User: The target is a bacterial PIN domain nuclease: MNFMNDNWFIDTNILIYAYDKEAGSKHQIAKEIITQCWEQRIGVISVQVLCEFFVRVTRVSSIIIDVEEAESIVHNLIMNWRVIYPDSILVMEAIQGWRKHQFSFWDAFIWASAKKARTQRLYSEDFQHKQIVEGVQFVNPFIAGNEGIICG

The starting minibinder is: MTVEEVIEILKKLLSGELTKKSIEEANKKIRGVELTEKDVKKIKKALGELGFYVHGIIAKKVDLQFISIHRYNPREEREEPVFTFAITFAEDQ

A model of the two together, with the target as the first chain:
């Protein structure tokens, strides 16, 4: 049974913070978001997010989790979450997003993936909070007193 | 909470209709439960006898990890997740 149409597209930085015990309040906020995605089965990510996550958390100079644990996390995300696969149309959408909306190219690719997924929300630290671009609303959960789980 | 209590909650949930409400109620009871590797094996055995697949060892040293329960979907010819809950992984003594 599928519960709803309001799926959350999760950018790489949110996923990294959810596993980075040294990130303070960002760690706690990201954990809550990821837990909601798991429990409500509303999480969406892309192949790009999975690759970026794995590389970033296992980089020796800034290791967050070891390779075996990271592999297990990636495997379980693939088994349980909706994963957006790139195609040629997605590439062209990312190029237009880069040109039209002045995203960096890889941010444009994340935005295009969220748009392809038809997700209304893209959780990320890197986009303008509450901006809506072609049906995708950016949510930065770390801005105090809004969508965060911080008591206040 | 014991693993036996967790198994009973899971069996009751999975024997009925999986709704947003029943999933939320189950998660309120068991979110963050401390489980050892032996506990996870007990869950796998108990639910496996009922035809469910249990995947649960994600990352032993991190503070965000989940047990997911899957059922085979013959129409799609694959397992699909039906319930997931957060755990605190504990080392066996």
């Amino acid at each position: 049974m599928n519960f709803m149409n309001d799926n959350w597209f999760i950018d790489t930085n949110i996923l990294i913070y959810a596993y980075d015990k040294e990130a303070g309040s960002k760690h706690q906020i990201a954990k809550e978001i990821i837990t909601q995605c798991w429990e409500q089965r509303i999480g969406v990510i892309s192949v790009q997010v999975l690759c970026e996550f794995f590389v970033r958390v296992t980089r020796v100079s800034s290791i967050i989790i070891d390779v075996e644990e990271a592999e297990s996390i990636v495997h379980n995300l693939i088994m349980n979450w909706r994963v957006i696969y790139p195609d040629s149309i997605l590439v062209m959408e990312a190029i237009q997003g880069w040109r039209k909306h002045q995203f960096s190219f890889w941010d444009a690719f994340i935005w295009a993936s969220a748009k392809k997924a038809r997700t209304q929300r893209l959780y990320s630290e890197d986009f303008q909070h509450k901006q809506i671009v072609e049906g995708v609303q950016f949510v930065n959960p770390f801005i105090a007193g809004n969508e965060g789980i911080i008591c206040g | 909470m014991t693993v036996e209590e967790v198994i009973e909650i899971l069996k009751k949930l999975l024997s009925g209709e999986l709704t947003k409400k029943s999933i939320e109620e189950a998660n309120k009871k068991i979110r963050g439960v401390e489980l050892t590797e032996k506990d996870v094996k007990k869950i796998k055995k108990a639910l496996g006898e009922l035809g469910f697949y249990v995947h649960g060892i994600i990352a032993k040293k991190v503070d965000l990890q989940f047990i997911s329960i899957h059922r085979y979907n013959p129409r799609e010819e694959r397992e699909e997740p039906v319930f997931t809950f957060a755990i605190t992984f504990a080392e066996d003594q």

Reply: Every structure and binding outcome here is predicted, and none comes from a measurement.

User: What does A59H+S68H do? Binder Ala59 rests against target Glu69, and binder Ser68 grazes target Asn80.

Reply: The design scores above the start and becomes the template. His59 keeps the Glu69 contact and His68 meets target Trp38, while binder His70 leaves target Met79. The larger rings may cover more surface, but neither substitution can be credited alone.

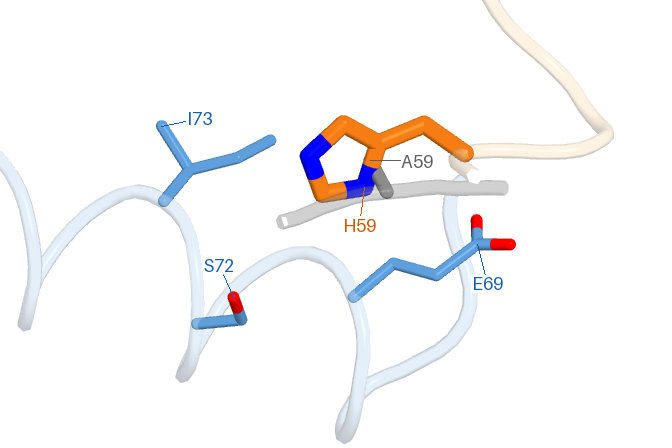
A59H near target Glu69, Ser72 and Ile73, with the old side chain gray, the new one orange and target residues blue. Here and below, any dashes link polar atoms that lie close in one sampled model; only those that persist from model to model count as bonds in the text.

User: And I58D+L64M? In the template, Ile58 has no consistent partner, while Leu64 sits among target Ala18, Tyr19, Lys31 and Ile34.

Reply: The modelled interaction gets weaker, so the template stays. Met64 touches the same patch, Asp58 hydrogen-bonds to target Asn76, and binder His59 shifts from target Glu69 to Ser72. Flexible methionine may fit less snugly, or the new bond may not repay stripping water from aspartate.

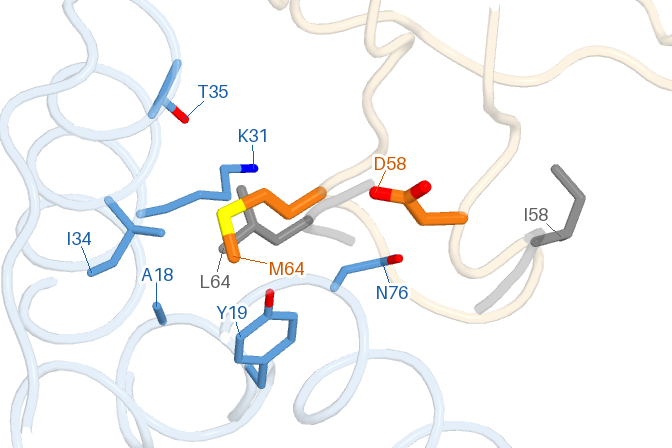
I58D+L64M with target Ala18, Tyr19, Lys31, Ile34 and Asn76.

User: What about H59I+R71E? His59 touches target Glu69, and binder Arg71 makes no lasting contact.

Reply: The predicted effect is strongly negative, and both are dropped. Ile59 still touches Glu69 and binder His68 gains target Asn76, but binder Pro81 loses a backbone hydrogen bond to target Arg41. Isoleucine may suit its acidic neighbour poorly, or the charge reversal may disturb the binder's strands.

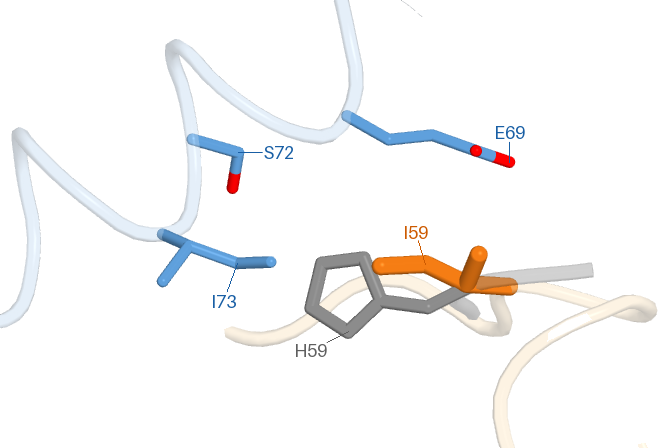
H59I beside target Glu69, Ser72 and Ile73.

User: How does I23M+D63E fare? Ile23 leans on target Phe3. Asp63 touches target Lys21, hydrogen-bonds to His27, and holds Lys31 through a salt bridge and a backbone hydrogen bond.

Reply: It scores below the template and is set aside. Met23 keeps Phe3. Glu63 retains the His27 bond and salt bridge but loses Lys21 and the backbone bond, and binder Leu64 leaves target Ala18. Glutamate's extra length may displace this loop.

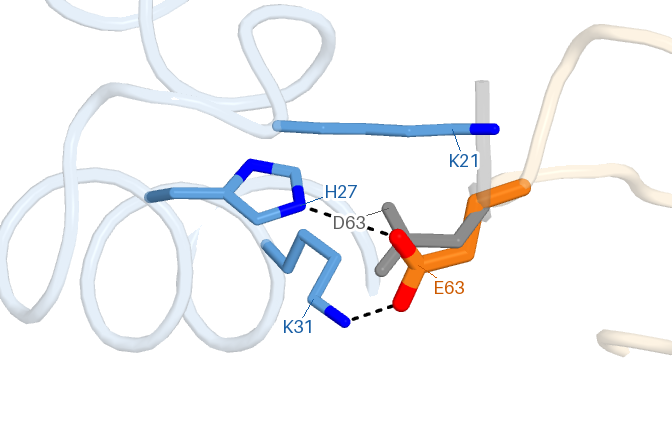
D63E among target Lys21, His27 and Lys31.

User: And R31F+D63E? Binder Arg31 forms salt bridges with target Glu32 and Glu39, and Asp63 engages target Lys21, His27 and Lys31.

Reply: This design is far less likely to bind, by the model, and is discarded. It cannot be placed reliably on the target, so its contacts are unknown. The earlier design with D63E falls less far, which casts suspicion on R31F.

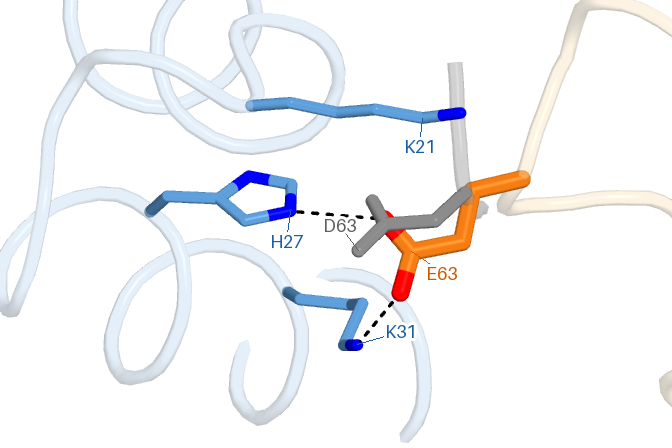
D63E with target Lys21, His27 and Lys31.

User: What happens with F66H? Phe66 lies against target Thr35 and Trp38.

Reply: The modelled interaction gets much weaker, so Phe66 stays. His66 still reaches Trp38 but loses Thr35. The smaller, more polar ring probably covers the tryptophan and the threonine's methyl group less well.

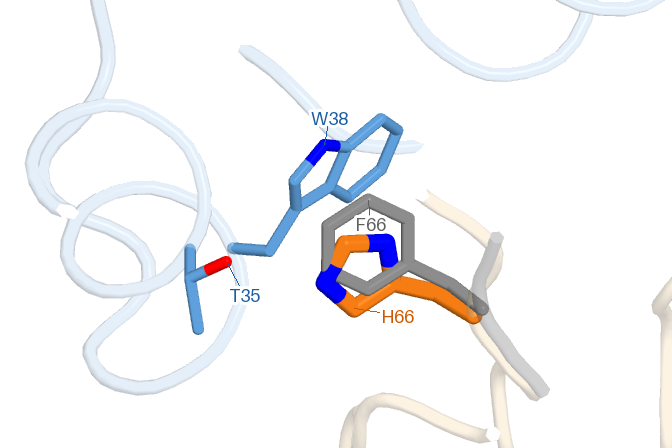
F66H against target Thr35 and Trp38.

User: And H70N? His70 hydrogen-bonds to target Asn80.

Reply: The predicted effect is roughly neutral, and the template is unchanged. Asn70 finds no stable partner, and binder Pro81 loses its backbone bond to target Arg41. Both bonds seem to add little, perhaps because water can replace them.

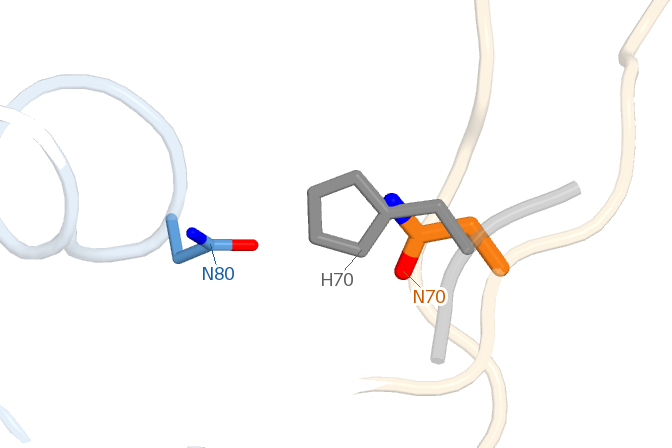
H70N near target Asn80.

User: What does R31L do? Binder Arg31 pairs with target Glu32 and Glu39.

Reply: It scores far below the template and is rejected. No dependable binding arrangement emerges. This single substitution isolates the arginine, whose positive charge probably anchors the binder at the two glutamates, something neither leucine nor phenylalanine can do.

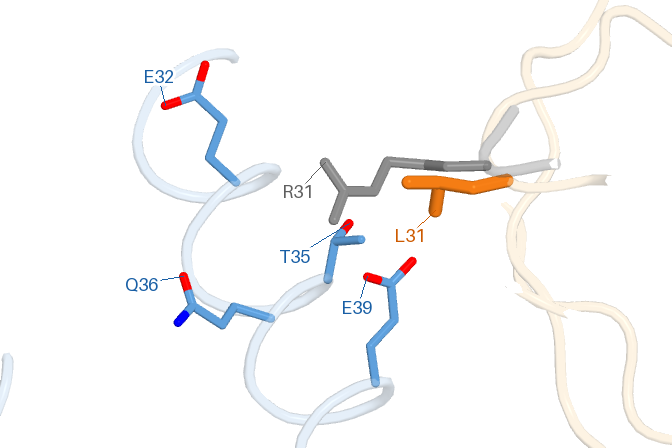
R31L with target Glu32, Thr35, Gln36 and Glu39.

User: How about I23V+A90V? Ile23 contacts target Phe3, while binder Ala90 has no regular partner.

Reply: The design is more likely to bind, by the model, and becomes the template. Val23 keeps Phe3, and Val90 remains unengaged. Binder His59 gains target Ser72, while binder Asp63 loses some packing against target Lys31. These small shifts do not clearly explain the gain.

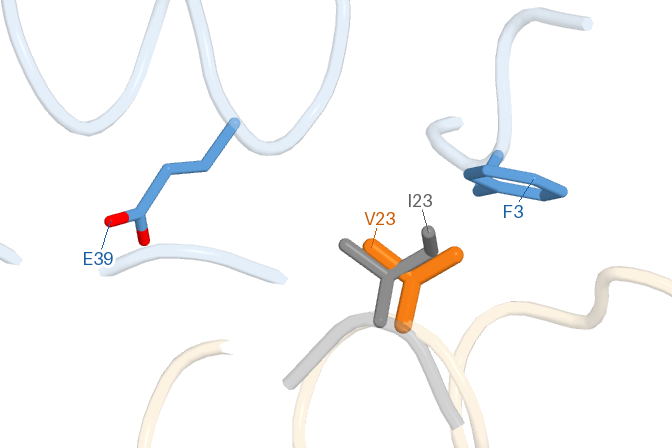
I23V near target Phe3 and Glu39.

User: And N27Q+D63S? Asn27 touches target Glu39, and Asp63 engages target Lys21, His27 and Lys31.

Reply: The predicted effect is strongly negative, so neither is kept. Gln27 adds a hydrogen bond to Glu39's backbone, but Ser63 retains only Lys21. Binder Arg31 loses its bridge to target Glu32, and binder His59 loses target Ser72. Removing a negative charge from a basic patch is a plausible cause, though it is not isolated.

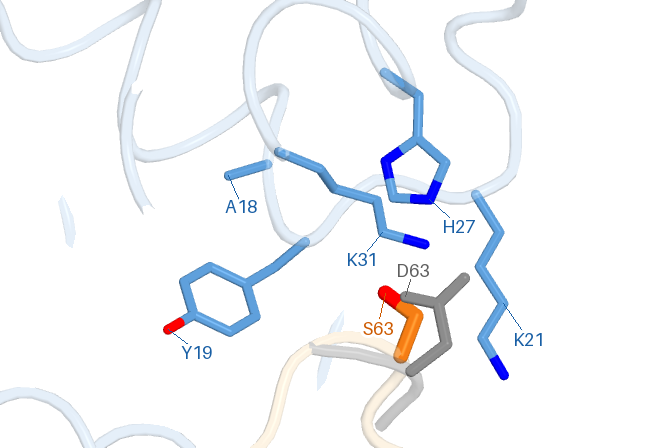
D63S beside target Lys21, His27 and Lys31.

User: What about V62E+R71N? Val62 sits against target Tyr19 and Glu69, and Arg71 now brushes target Met1.

Reply: By the model, this design is much less likely to bind, and the template stands. Its placement is too uncertain to read contacts from. Glu62 might repel target Glu69, though losing Arg71 could also matter.

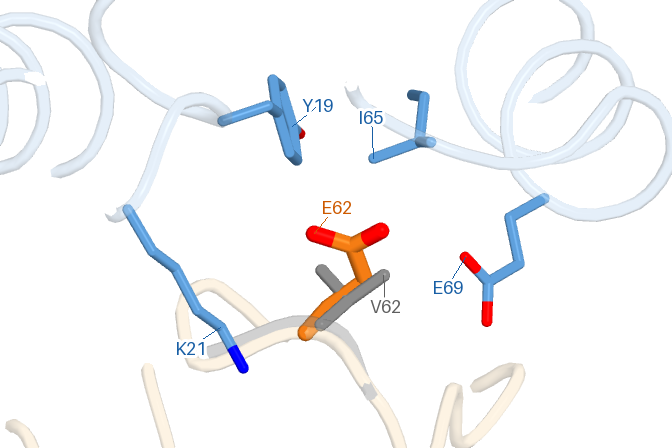
V62E with target Tyr19, Lys21, Ile65 and Glu69.

User: And T19M+H68F? Binder Thr19 skims target Phe3, and His68 rests on target Trp38.

Reply: It scores far below the template and is dropped. Met19 makes no consistent contact, Phe68 keeps Trp38 and adds target Asn76, and binder Arg31 loses its bridge to target Glu32. Phenylalanine may suit this partly polar spot less well than histidine, but either substitution could be responsible.

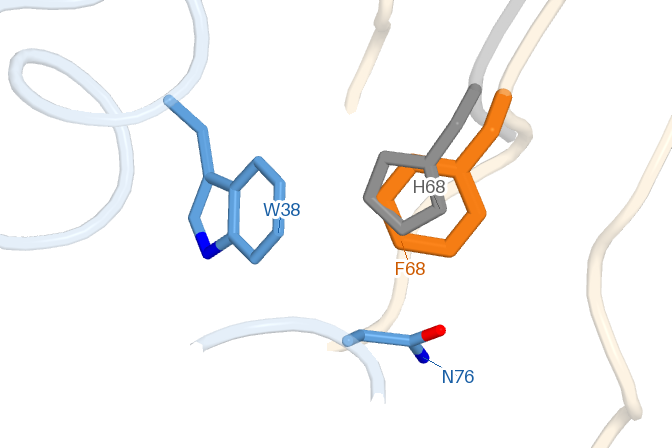
H68F near target Trp38 and Asn76.

User: How does L18F+V62H do? Binder Leu18 touches target Met1, and Val62 touches target Tyr19 and Glu69.

Reply: The modelled interaction gets weaker, so neither is carried forward. Phe18 moves to target Phe3. His62 trades Tyr19 for target Ile65 and hydrogen-bonds to Glu69, while binder His59 loses target Ser72. The bulky ring at 62 may crowd its loop, although L18F could contribute.

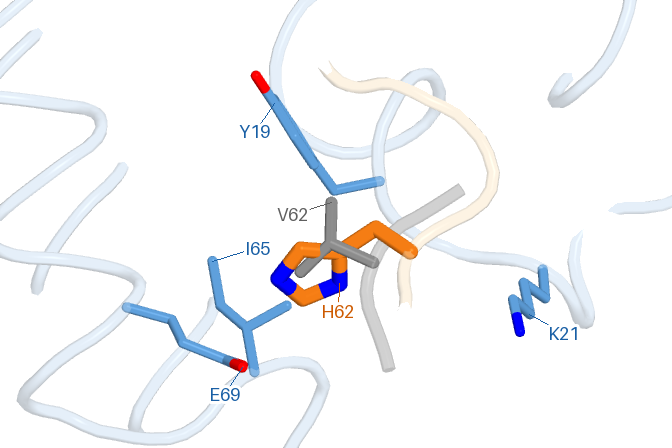
V62H among target Tyr19, Lys21, Ile65 and Glu69.

User: And V62S, replacing that same valine against target Tyr19 and Glu69?

Reply: The predicted effect is positive, making this the template. Ser62 gives up valine's packing for a hydrogen bond to Glu69, and binder Asp63 regains its packing against target Lys31. Since His62 also bonds to Glu69, serine's advantage is probably making that bond with little bulk, leaving binder His59 in place.

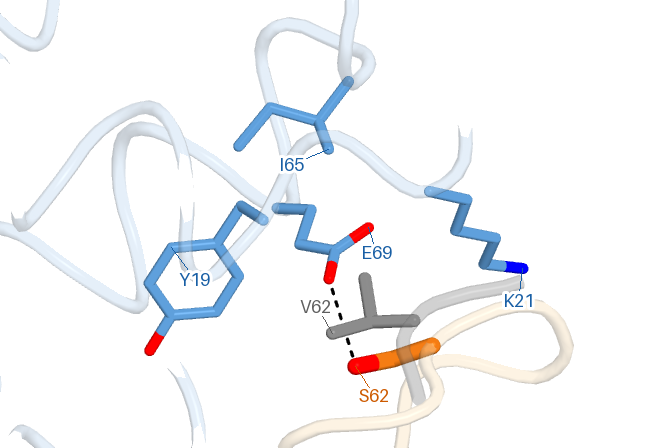
V62S beside target Tyr19, Lys21, Ile65 and Glu69.

User: What about Q65N+T84V? Binder Gln65 has no persistent contact, and Thr84 lies on target Trp38.

Reply: The modelled interaction gets much weaker, and the template is retained. Val84 keeps Trp38, and binder Val82 gains a backbone bond to target Arg41. However, binder Arg31, Ser62 and Asp63 each lose a polar link, to target Glu32, Glu69 and Lys31 respectively. One or both substitutions may shift how the binder sits.

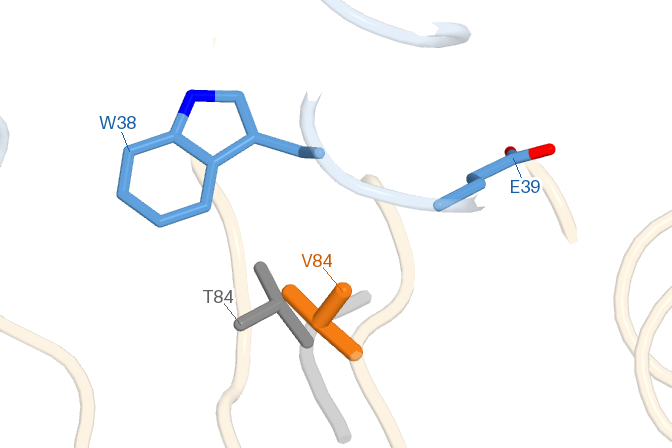
T84V near target Trp38 and Glu39.

User: Which design is best overall?

Reply: The one carrying I23V+A59H+V62S+S68H+A90V, which scores far above the start and has a confidently predicted interface.

Its sequence is: MTVEEVIEILKKLLSGELTKKSVEEANKKIRGVELTEKDVKKIKKALGELGFYVHGIIHKKSDLQFIHIHRYNPREEREEPVFTFAITFVEDQ

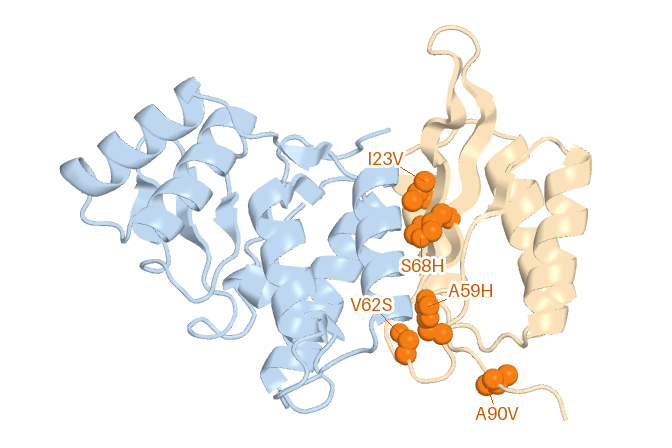
The final complex, with the target pale blue, the binder pale orange and side chains that differ from the start as orange spheres.

User: What does this target want from a binder?

Reply: The predictions favor matched charges around a hydrophobic centre. Binder position 31 wants arginine facing target Glu32 and Glu39, and position 63 appears to want a short acid beside target His27 and Lys31. Binder Leu64 fills the patch around target Tyr19 and Ile34. Binder Phe66 supplies a nonpolar ring over target Thr35 and Trp38, with binder His68 and Thr84 also meeting that tryptophan.

Near target Glu69 and Ser72, the predictions favor a small hydrogen-bond donor at binder position 62, alongside histidine at 59. Valine at 23 suffices against target Phe3, and the hydrogen bond from position 70 looks dispensable.

They disfavor hydrophobic replacements for binder Arg31 and a polar ring at 66. Less certainly, because the substitutions come in pairs, they disfavor lengthening or neutralizing Asp63, putting bulk or negative charge at 62, and replacing Arg71. Several designs gain a contact yet score lower, so the predictions favor additions that leave the existing salt bridges and loop contacts intact.